# Side-chain replacements in a minibinder against a Heliomicrobium protein

The target is an FeS cluster biogenesis domain-containing protein from Heliomicrobium.

Target sequence: MQWVIDEDIRPTLAERGDVFTVELTRICASGGCSCVDIYYPVLRPGLPDQPEYYLTGQAEGFTIHYPRVLQLIDADQPAQVKKAGRWSNGEFDVENVRVL

Starting binder sequence: GHYSSQEQVRRLLREEGITFNEAIDLYKFKKQYEKNPNVLEKVRNLSKDEVESVRTMKERLENILENFDIKDPAIRAFFQELVELLKLILAQQ

All structures, and all judgments of whether a change helps, harms or preserves binding, are computed rather than measured.

## S5Y+Q6I+K30Q

Introducing S5Y+Q6I+K30Q into the binder decreases its predicted affinity. In the starting binder, Ser5 and Gln6 of helix 1 rest against target Asp37 and Ile38 respectively, and Gln6 hydrogen-bonds to the backbone of target Val99. Binder Lys30, in helix 2, only grazes the target. An isoleucine side chain cannot form that hydrogen bond, but the mutant has no reliable pose, so the cause stays open. The starting sequence remains the working design.

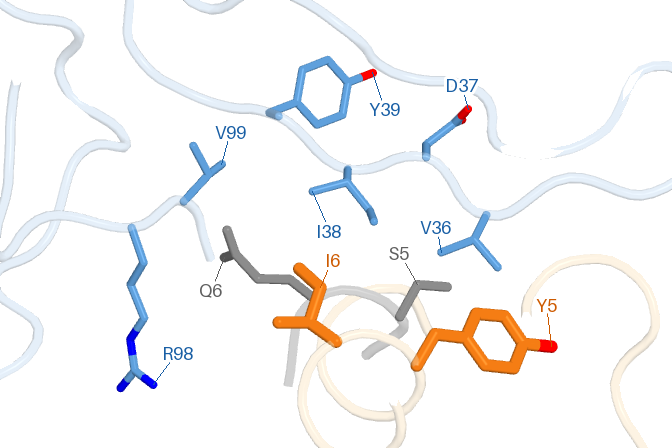
Q6I and S5Y near target Asp37, Ile38 and Val99, with old side chains gray, new ones orange and target residues blue. These views use one predicted model apiece and draw its polar contacts as dashes; a bond that most other predictions lack is treated as absent in the text.

## S5D+F78N+E81W

For binding to the target, S5D+F78N+E81W is predicted to be detrimental. In binder helix 5, Phe78 normally lies against target Ile27, while Glu81 touches target Ala29 and hydrogen-bonds to Ser30. The mutant cannot be placed with confidence. Losing the ring, losing the polar group and putting an acid beside target Asp37 are all possible costs.

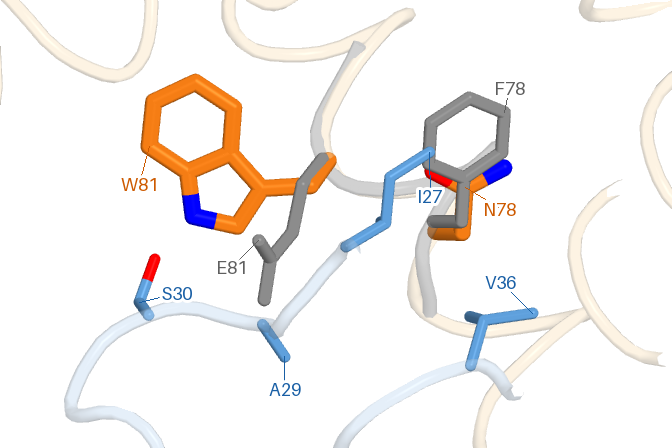
E81W and F78N laid onto the earlier design's pose, with target Ile27, Ala29 and Ser30.

## E7R+I24R+E81I

In the E7R+I24R+E81I mutant, modelled recognition of the target is poorer than in the working design. Binder Glu7 scarcely reaches target Arg98, but Ile24 of binder helix 2 sits on target Ile27 and Tyr40. Arginine probably suits that nonpolar patch poorly, and binder Ile81 cannot reproduce the glutamate's hydrogen bonds. No trustworthy pose is available to separate these effects.

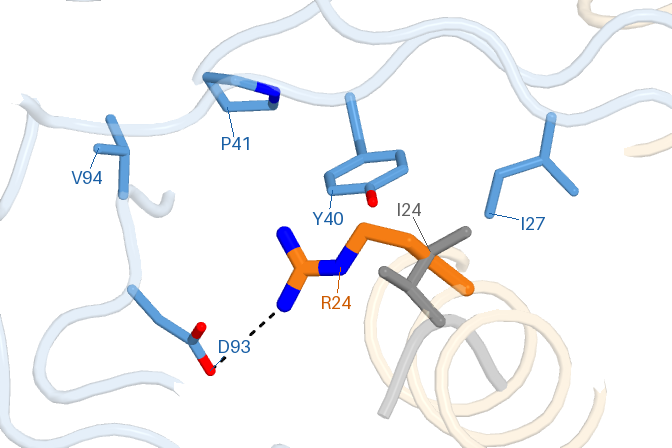
I24R with target Ile27, Tyr40 and Asp93.

## Q6L+E34Y+F78M

Carrying Q6L+E34Y+F78M, the modelled complex appears less stable than that of the working design. The replacements affect the bond from binder Gln6 to target Val99, the bond from binder Glu34 to target Ser30, and the ring covering target Ile27. The new pose is uncertain, so the loss cannot be assigned to any one of them.

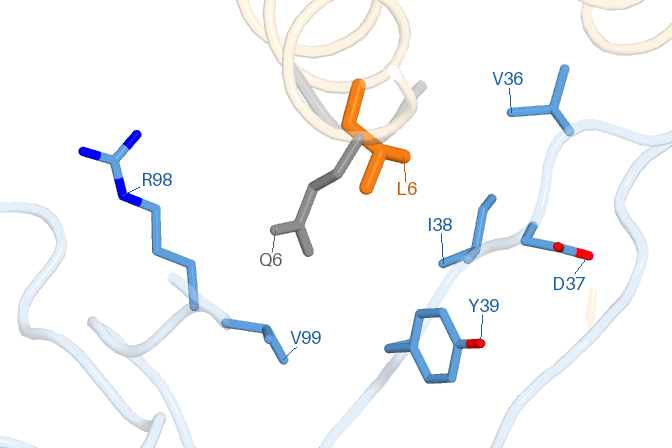
Q6L with target Ile38, Arg98 and Val99.

## L26F

Introducing L26F greatly increases the binder's predicted affinity. Leucine and phenylalanine at this helix 2 position both touch Trp87, in a target loop. With Phe26 present, binder Leu46 also reaches the tryptophan, while binder Ile89 loses touch with it.

The larger, flatter ring probably fits the indole better and helps form a snug hydrophobic pocket. A position that already makes contact can evidently have room to improve. L26F is carried forward in the working design.

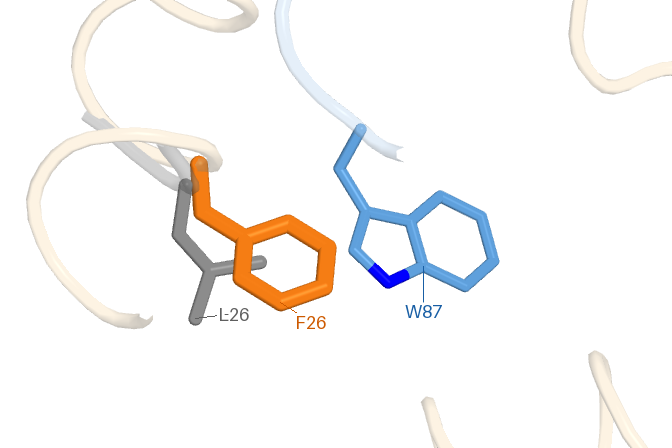
L26F with target Trp87.

## K30F

K30F is predicted to be detrimental to binding. Binder Lys30 only brushes target Cys28 and Ser30, whereas phenylalanine joins the group around target Trp87. Elsewhere, binder Tyr27 leaves target Tyr40, binder Lys28 loses its salt bridge to target Asp93, and binder Gln6 switches backbone partners. New polar contacts, including a salt bridge from binder Glu7 to target Arg98, apparently fail to compensate.

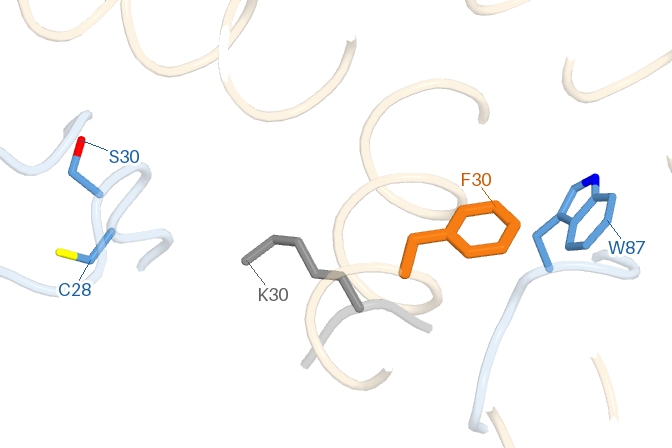
K30F with target Cys28, Ser30 and Trp87.

## R10M+F26M+E81Q

In the R10M+F26M+E81Q mutant, predicted recognition is poorer than in the working design. Binder Met26 hardly meets target Trp87, and binder Leu46 withdraws too, suggesting that a flexible chain supports this pocket less well than a ring. Binder Gln81 bonds to the backbone of target Cys28 in place of Ser30, and binder position 10 goes from marginal contact to no lasting contact. Any of these could contribute.

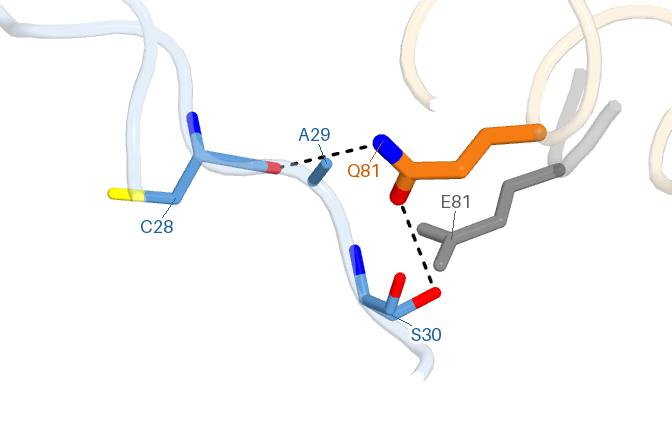
E81Q with target Cys28, Ala29 and Ser30.

## F26I+K28R+A74V

With F26I+K28R+A74V, the computed complex appears less stable than that of the working design. Binder Arg28 keeps the salt bridge to target Asp93 and adds one to Glu91. Val74, in binder helix 5, settles against target Ser34, Cys35 and Val36, which alanine only skims. However, binder Ile26 scarcely reaches target Trp87, binder Leu46 loses it, and binder Gln6 loses its backbone bond. These losses may outweigh the gains.

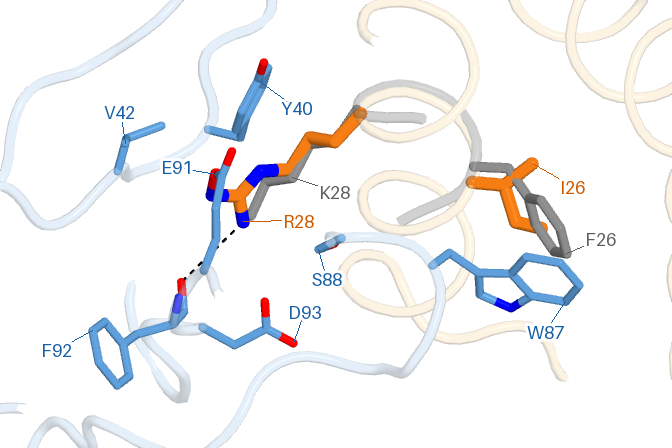
K28R and F26I with target Tyr40, Trp87, Glu91 and Asp93.

## Q6E+F26I+K28R

Introducing Q6E+F26I+K28R lowers the expected affinity. Binder Glu6 stays on target Ile38 without the bond to Val99, and binder Arg28 retains target Tyr40 and Asp93. Here binder Ile26 does touch target Trp87, yet binder Leu46 again gives way to Ile89 at the tryptophan. This resembles the starting arrangement and suggests that the shape of the pocket matters.

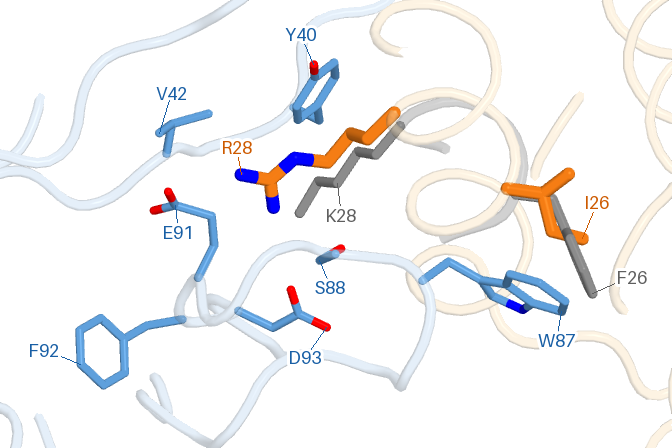
K28R and F26I with target Tyr40, Trp87 and Asp93.

## Q6E+K28R+V54A

For predicted binding, Q6E+K28R+V54A is about neutral. Binder Glu6 and Arg28 behave as in the preceding mutant, and Ala54 in binder helix 4 still touches target Trp87, as valine does. Since both mutants share Q6E and K28R, the comparison points to F26I as the likely source of the earlier loss. The working design is unchanged.

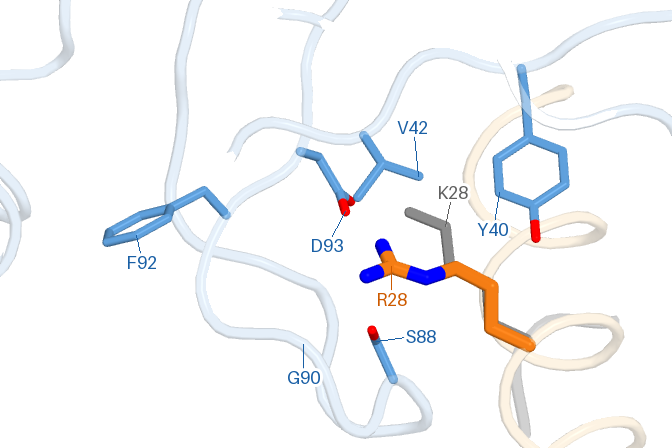
K28R with target Tyr40, Ser88 and Asp93.

## S5F+Q6Y+K42S

In the S5F+Q6Y+K42S mutant, computed recognition falls below that of the working design. Binder Phe5 extends beyond target Ile38 to Ala29 and Val36, and binder Tyr6 leans on target Arg98. In helix 3, binder Ser42 gives up the lysine's hydrogen bond to target Asn89.

The pose shifts, separating binder Val9 from target Ile38 and binder Ile24 from target Ile27. The new rings may be too bulky for helix 1 to keep its original seating.

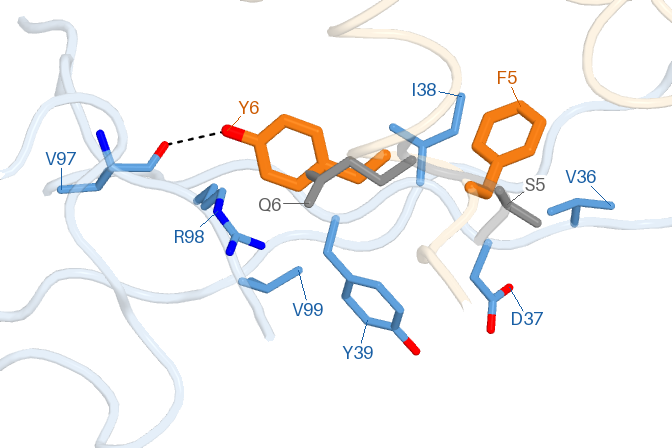
Q6Y and S5F with target Val36, Ile38 and Arg98.

## D25I+Q32R+E81N

Carrying D25I+Q32R+E81N, the complex is predicted to be less stable than that of the working design. Binder Asp25 lies near target Asp93, so removing its charge might seem helpful. Yet the aspartate also fits against target Gly85, Trp87 and Ser88, and isoleucine retains only the tryptophan. Binder Arg32 gains a bond to the backbone of target Ser88, while the shorter binder Asn81 hardly reaches target Ser30. The pose also moves, taking binder Gln6 and Val9 off target Ile38, which may cost more than the relief of repulsion returns.

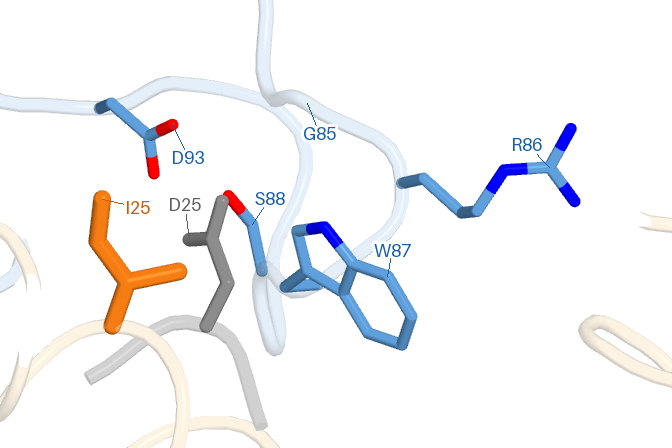
D25I with target Gly85, Trp87, Ser88 and Asp93.

## K30Y

Introducing K30Y decreases the binder's modelled affinity. The tyrosine is as peripheral as the lysine, just grazing target Ser30, and binder Lys31 gains a bond to the backbone of target Cys28. The contacts do not explain the decline. Both aromatic replacements at this position fare worse than lysine, which stays.

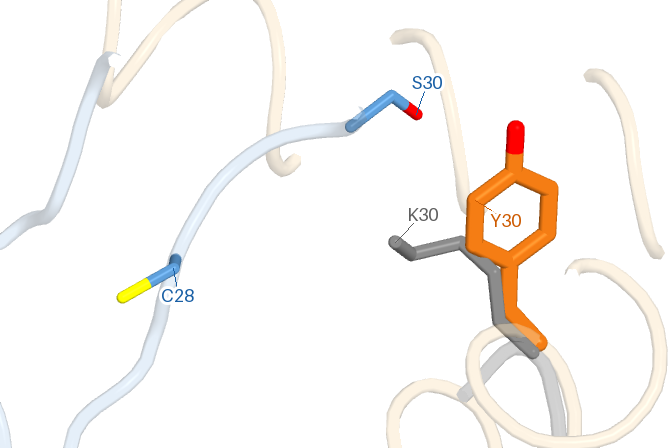
K30Y with target Cys28 and Ser30.

## Q6E

Q6E alone is predicted to be about neutral for binding. Glutamate is close to glutamine in shape and stays against target Ile38, but it lacks the amide donor, and the bond to target Val99 disappears. Binder Glu7 meanwhile pairs with target Arg98, perhaps balancing the loss. The working design keeps Gln6.

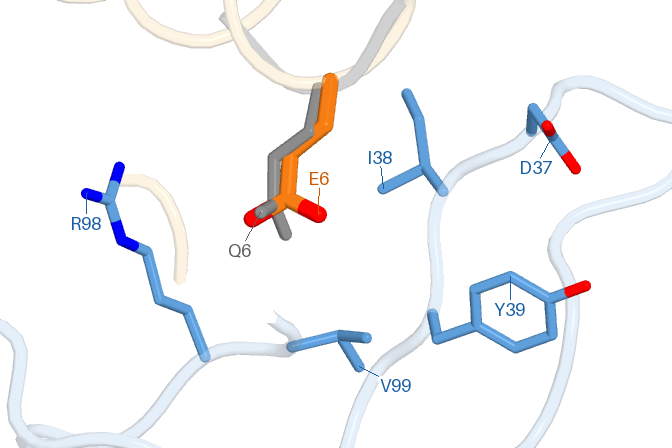
Q6E with target Ile38, Arg98 and Val99.

## V9T+N21Q+E50Q

In the V9T+N21Q+E50Q mutant, recognition is expected to be poorer than in the working design. Binder Thr9 still touches target Ile38, though it brings a hydroxyl to a nonpolar contact. Lengthening binder Asn21 to glutamine loses the hydrogen bond to target Glu95, and neutralizing Glu50 in binder helix 4 removes the salt bridge to target Arg86. Even conservative replacements can undo contacts that depend on length or charge, although their separate costs here are unknown.

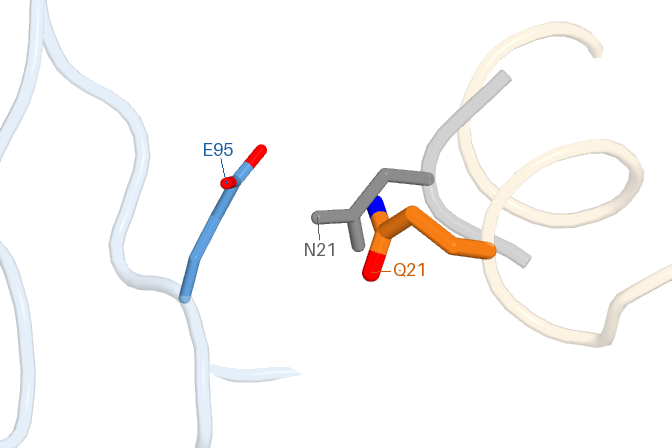
N21Q with target Glu95.

## Q6E+V43A+A74V

Carrying Q6E+V43A+A74V, the modelled complex appears far more stable than that of the working design. Binder Glu6 and Glu7 both form salt bridges with target Arg98. Ala43, in binder helix 3, meets target Trp87 more closely than the larger valine does, and binder Val74 turns a glancing contact into packing against target Ser34, Cys35 and Val36. Binder Phe20 also gains target Ile27, while binder Asp25 bonds to the backbone of target Arg86 and no longer crowds target Asp93.

Q6E alone is about neutral, A74V has appeared in a poorer mutant, and V43A is untested alone, so the credit belongs to the combination. All three replacements join L26F in the working design.

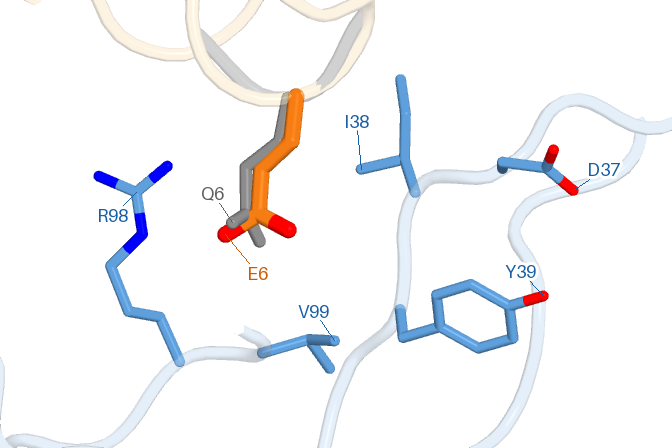
Q6E with target Ile38, Tyr39 and Arg98.

## V9T+F20Y+V74A

Introducing V9T+F20Y+V74A sharply decreases predicted affinity. Binder Ala74 retains only Val36 of the target loop. Binder Tyr20 gains a bond to the backbone of target Tyr39 but leaves target Ile27, and binder Thr9 stays on target Ile38. Binder Asp25 also loses its bonds to the backbones of target Arg86 and Trp87. Each replacement reduces hydrophobic character, a plausible shared reason for the drop.

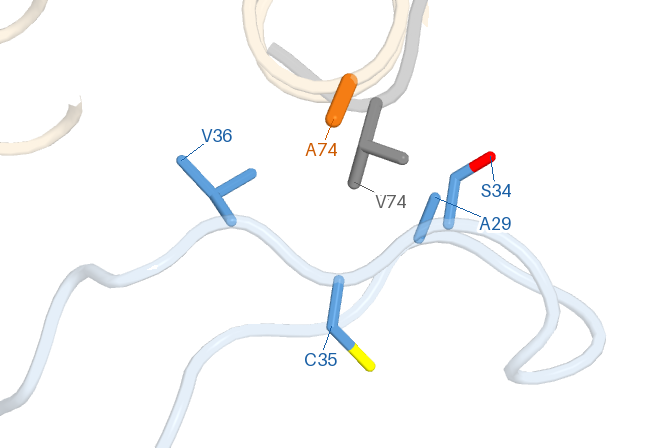
V74A with target Ser34, Cys35 and Val36.

## L46I

For binding to the target, L46I is computed to be about neutral. Either isomer reaches target Trp87 from this binder loop, so this side of the pocket seems tolerant of different branching. The working design keeps Leu46.

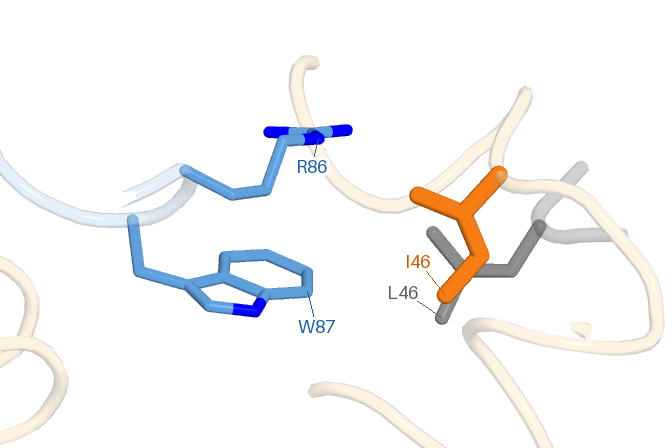
L46I with target Arg86 and Trp87.

## R10Y+F26L+K42Y

In the R10Y+F26L+K42Y mutant, predicted recognition is far poorer than in the working design. Beforehand, binder Arg10 sits near the like charge of target Arg98, binder Lys42 brushes target Arg86 and Asn89, and binder Phe26 rests on target Trp87. The mutant yields no dependable pose. Undoing L26F is a likely contributor, though the tyrosines may share the cost.

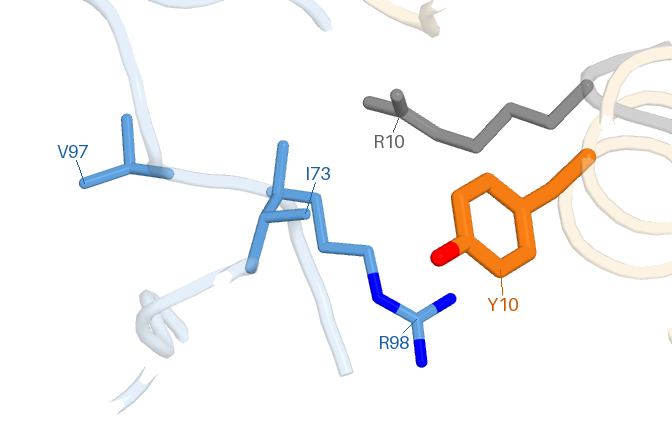
R10Y with target Ile73, Val97 and Arg98.

## The resulting design

The best design overall carries Q6E+L26F+V43A+A74V and is predicted to bind far better than the starting sequence, with a confidently modelled interface.

Final binder sequence: GHYSSEEQVRRLLREEGITFNEAIDFYKFKKQYEKNPNVLEKARNLSKDEVESVRTMKERLENILENFDIKDPVIRAFFQELVELLKLILAQQ

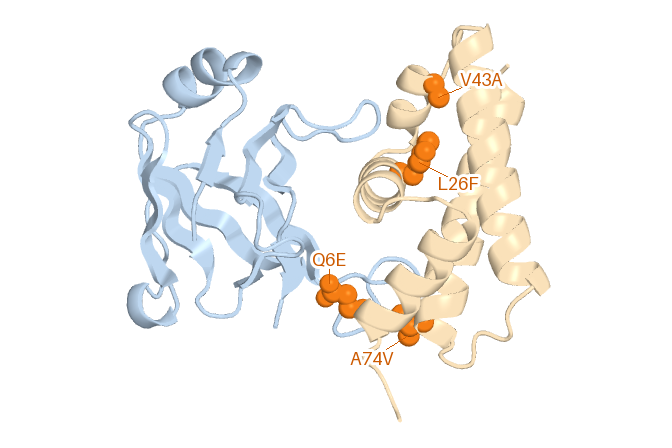
The whole final complex, with the target pale blue, the binder pale orange and the side chains that differ from the start as orange spheres.

## What this target wants from a binder

The predictions most clearly favor a close-fitting hydrophobic pocket around target Trp87. Binder position 26 does best as phenylalanine, supported by Phe29, Ala43, Leu46, Val54 and Ile89. Isoleucine at 46 and, in combination, alanine at 54 appear tolerated.

They also favor nonpolar cover for target Ile27, Ile38 and Tyr40, supplied by binder Val9, Phe20, Ile24, Tyr27 and Phe78, with binder Val74 against the target loop from Ser34 to Val36.

Around these patches, the preferred model pairs binder Glu6 and Glu7 with target Arg98, binder Glu50 with target Arg86, and a positive side chain at binder position 28 with target Asp93. Hydrogen bonds link binder Asn21 to target Glu95, binder Asp25 to the backbone around target Trp87, and binder Glu81 to the backbone of target Ser30.

The predictions disfavor aromatic rings at binder position 30 and leucine at 26. On the weaker evidence of combined replacements, they also discourage isoleucine or methionine at 26, bulky rings at 5 and 6, more polar side chains at 9, 20, 24 and 78, and giving up the polar contacts at 21, 25, 50 and 81.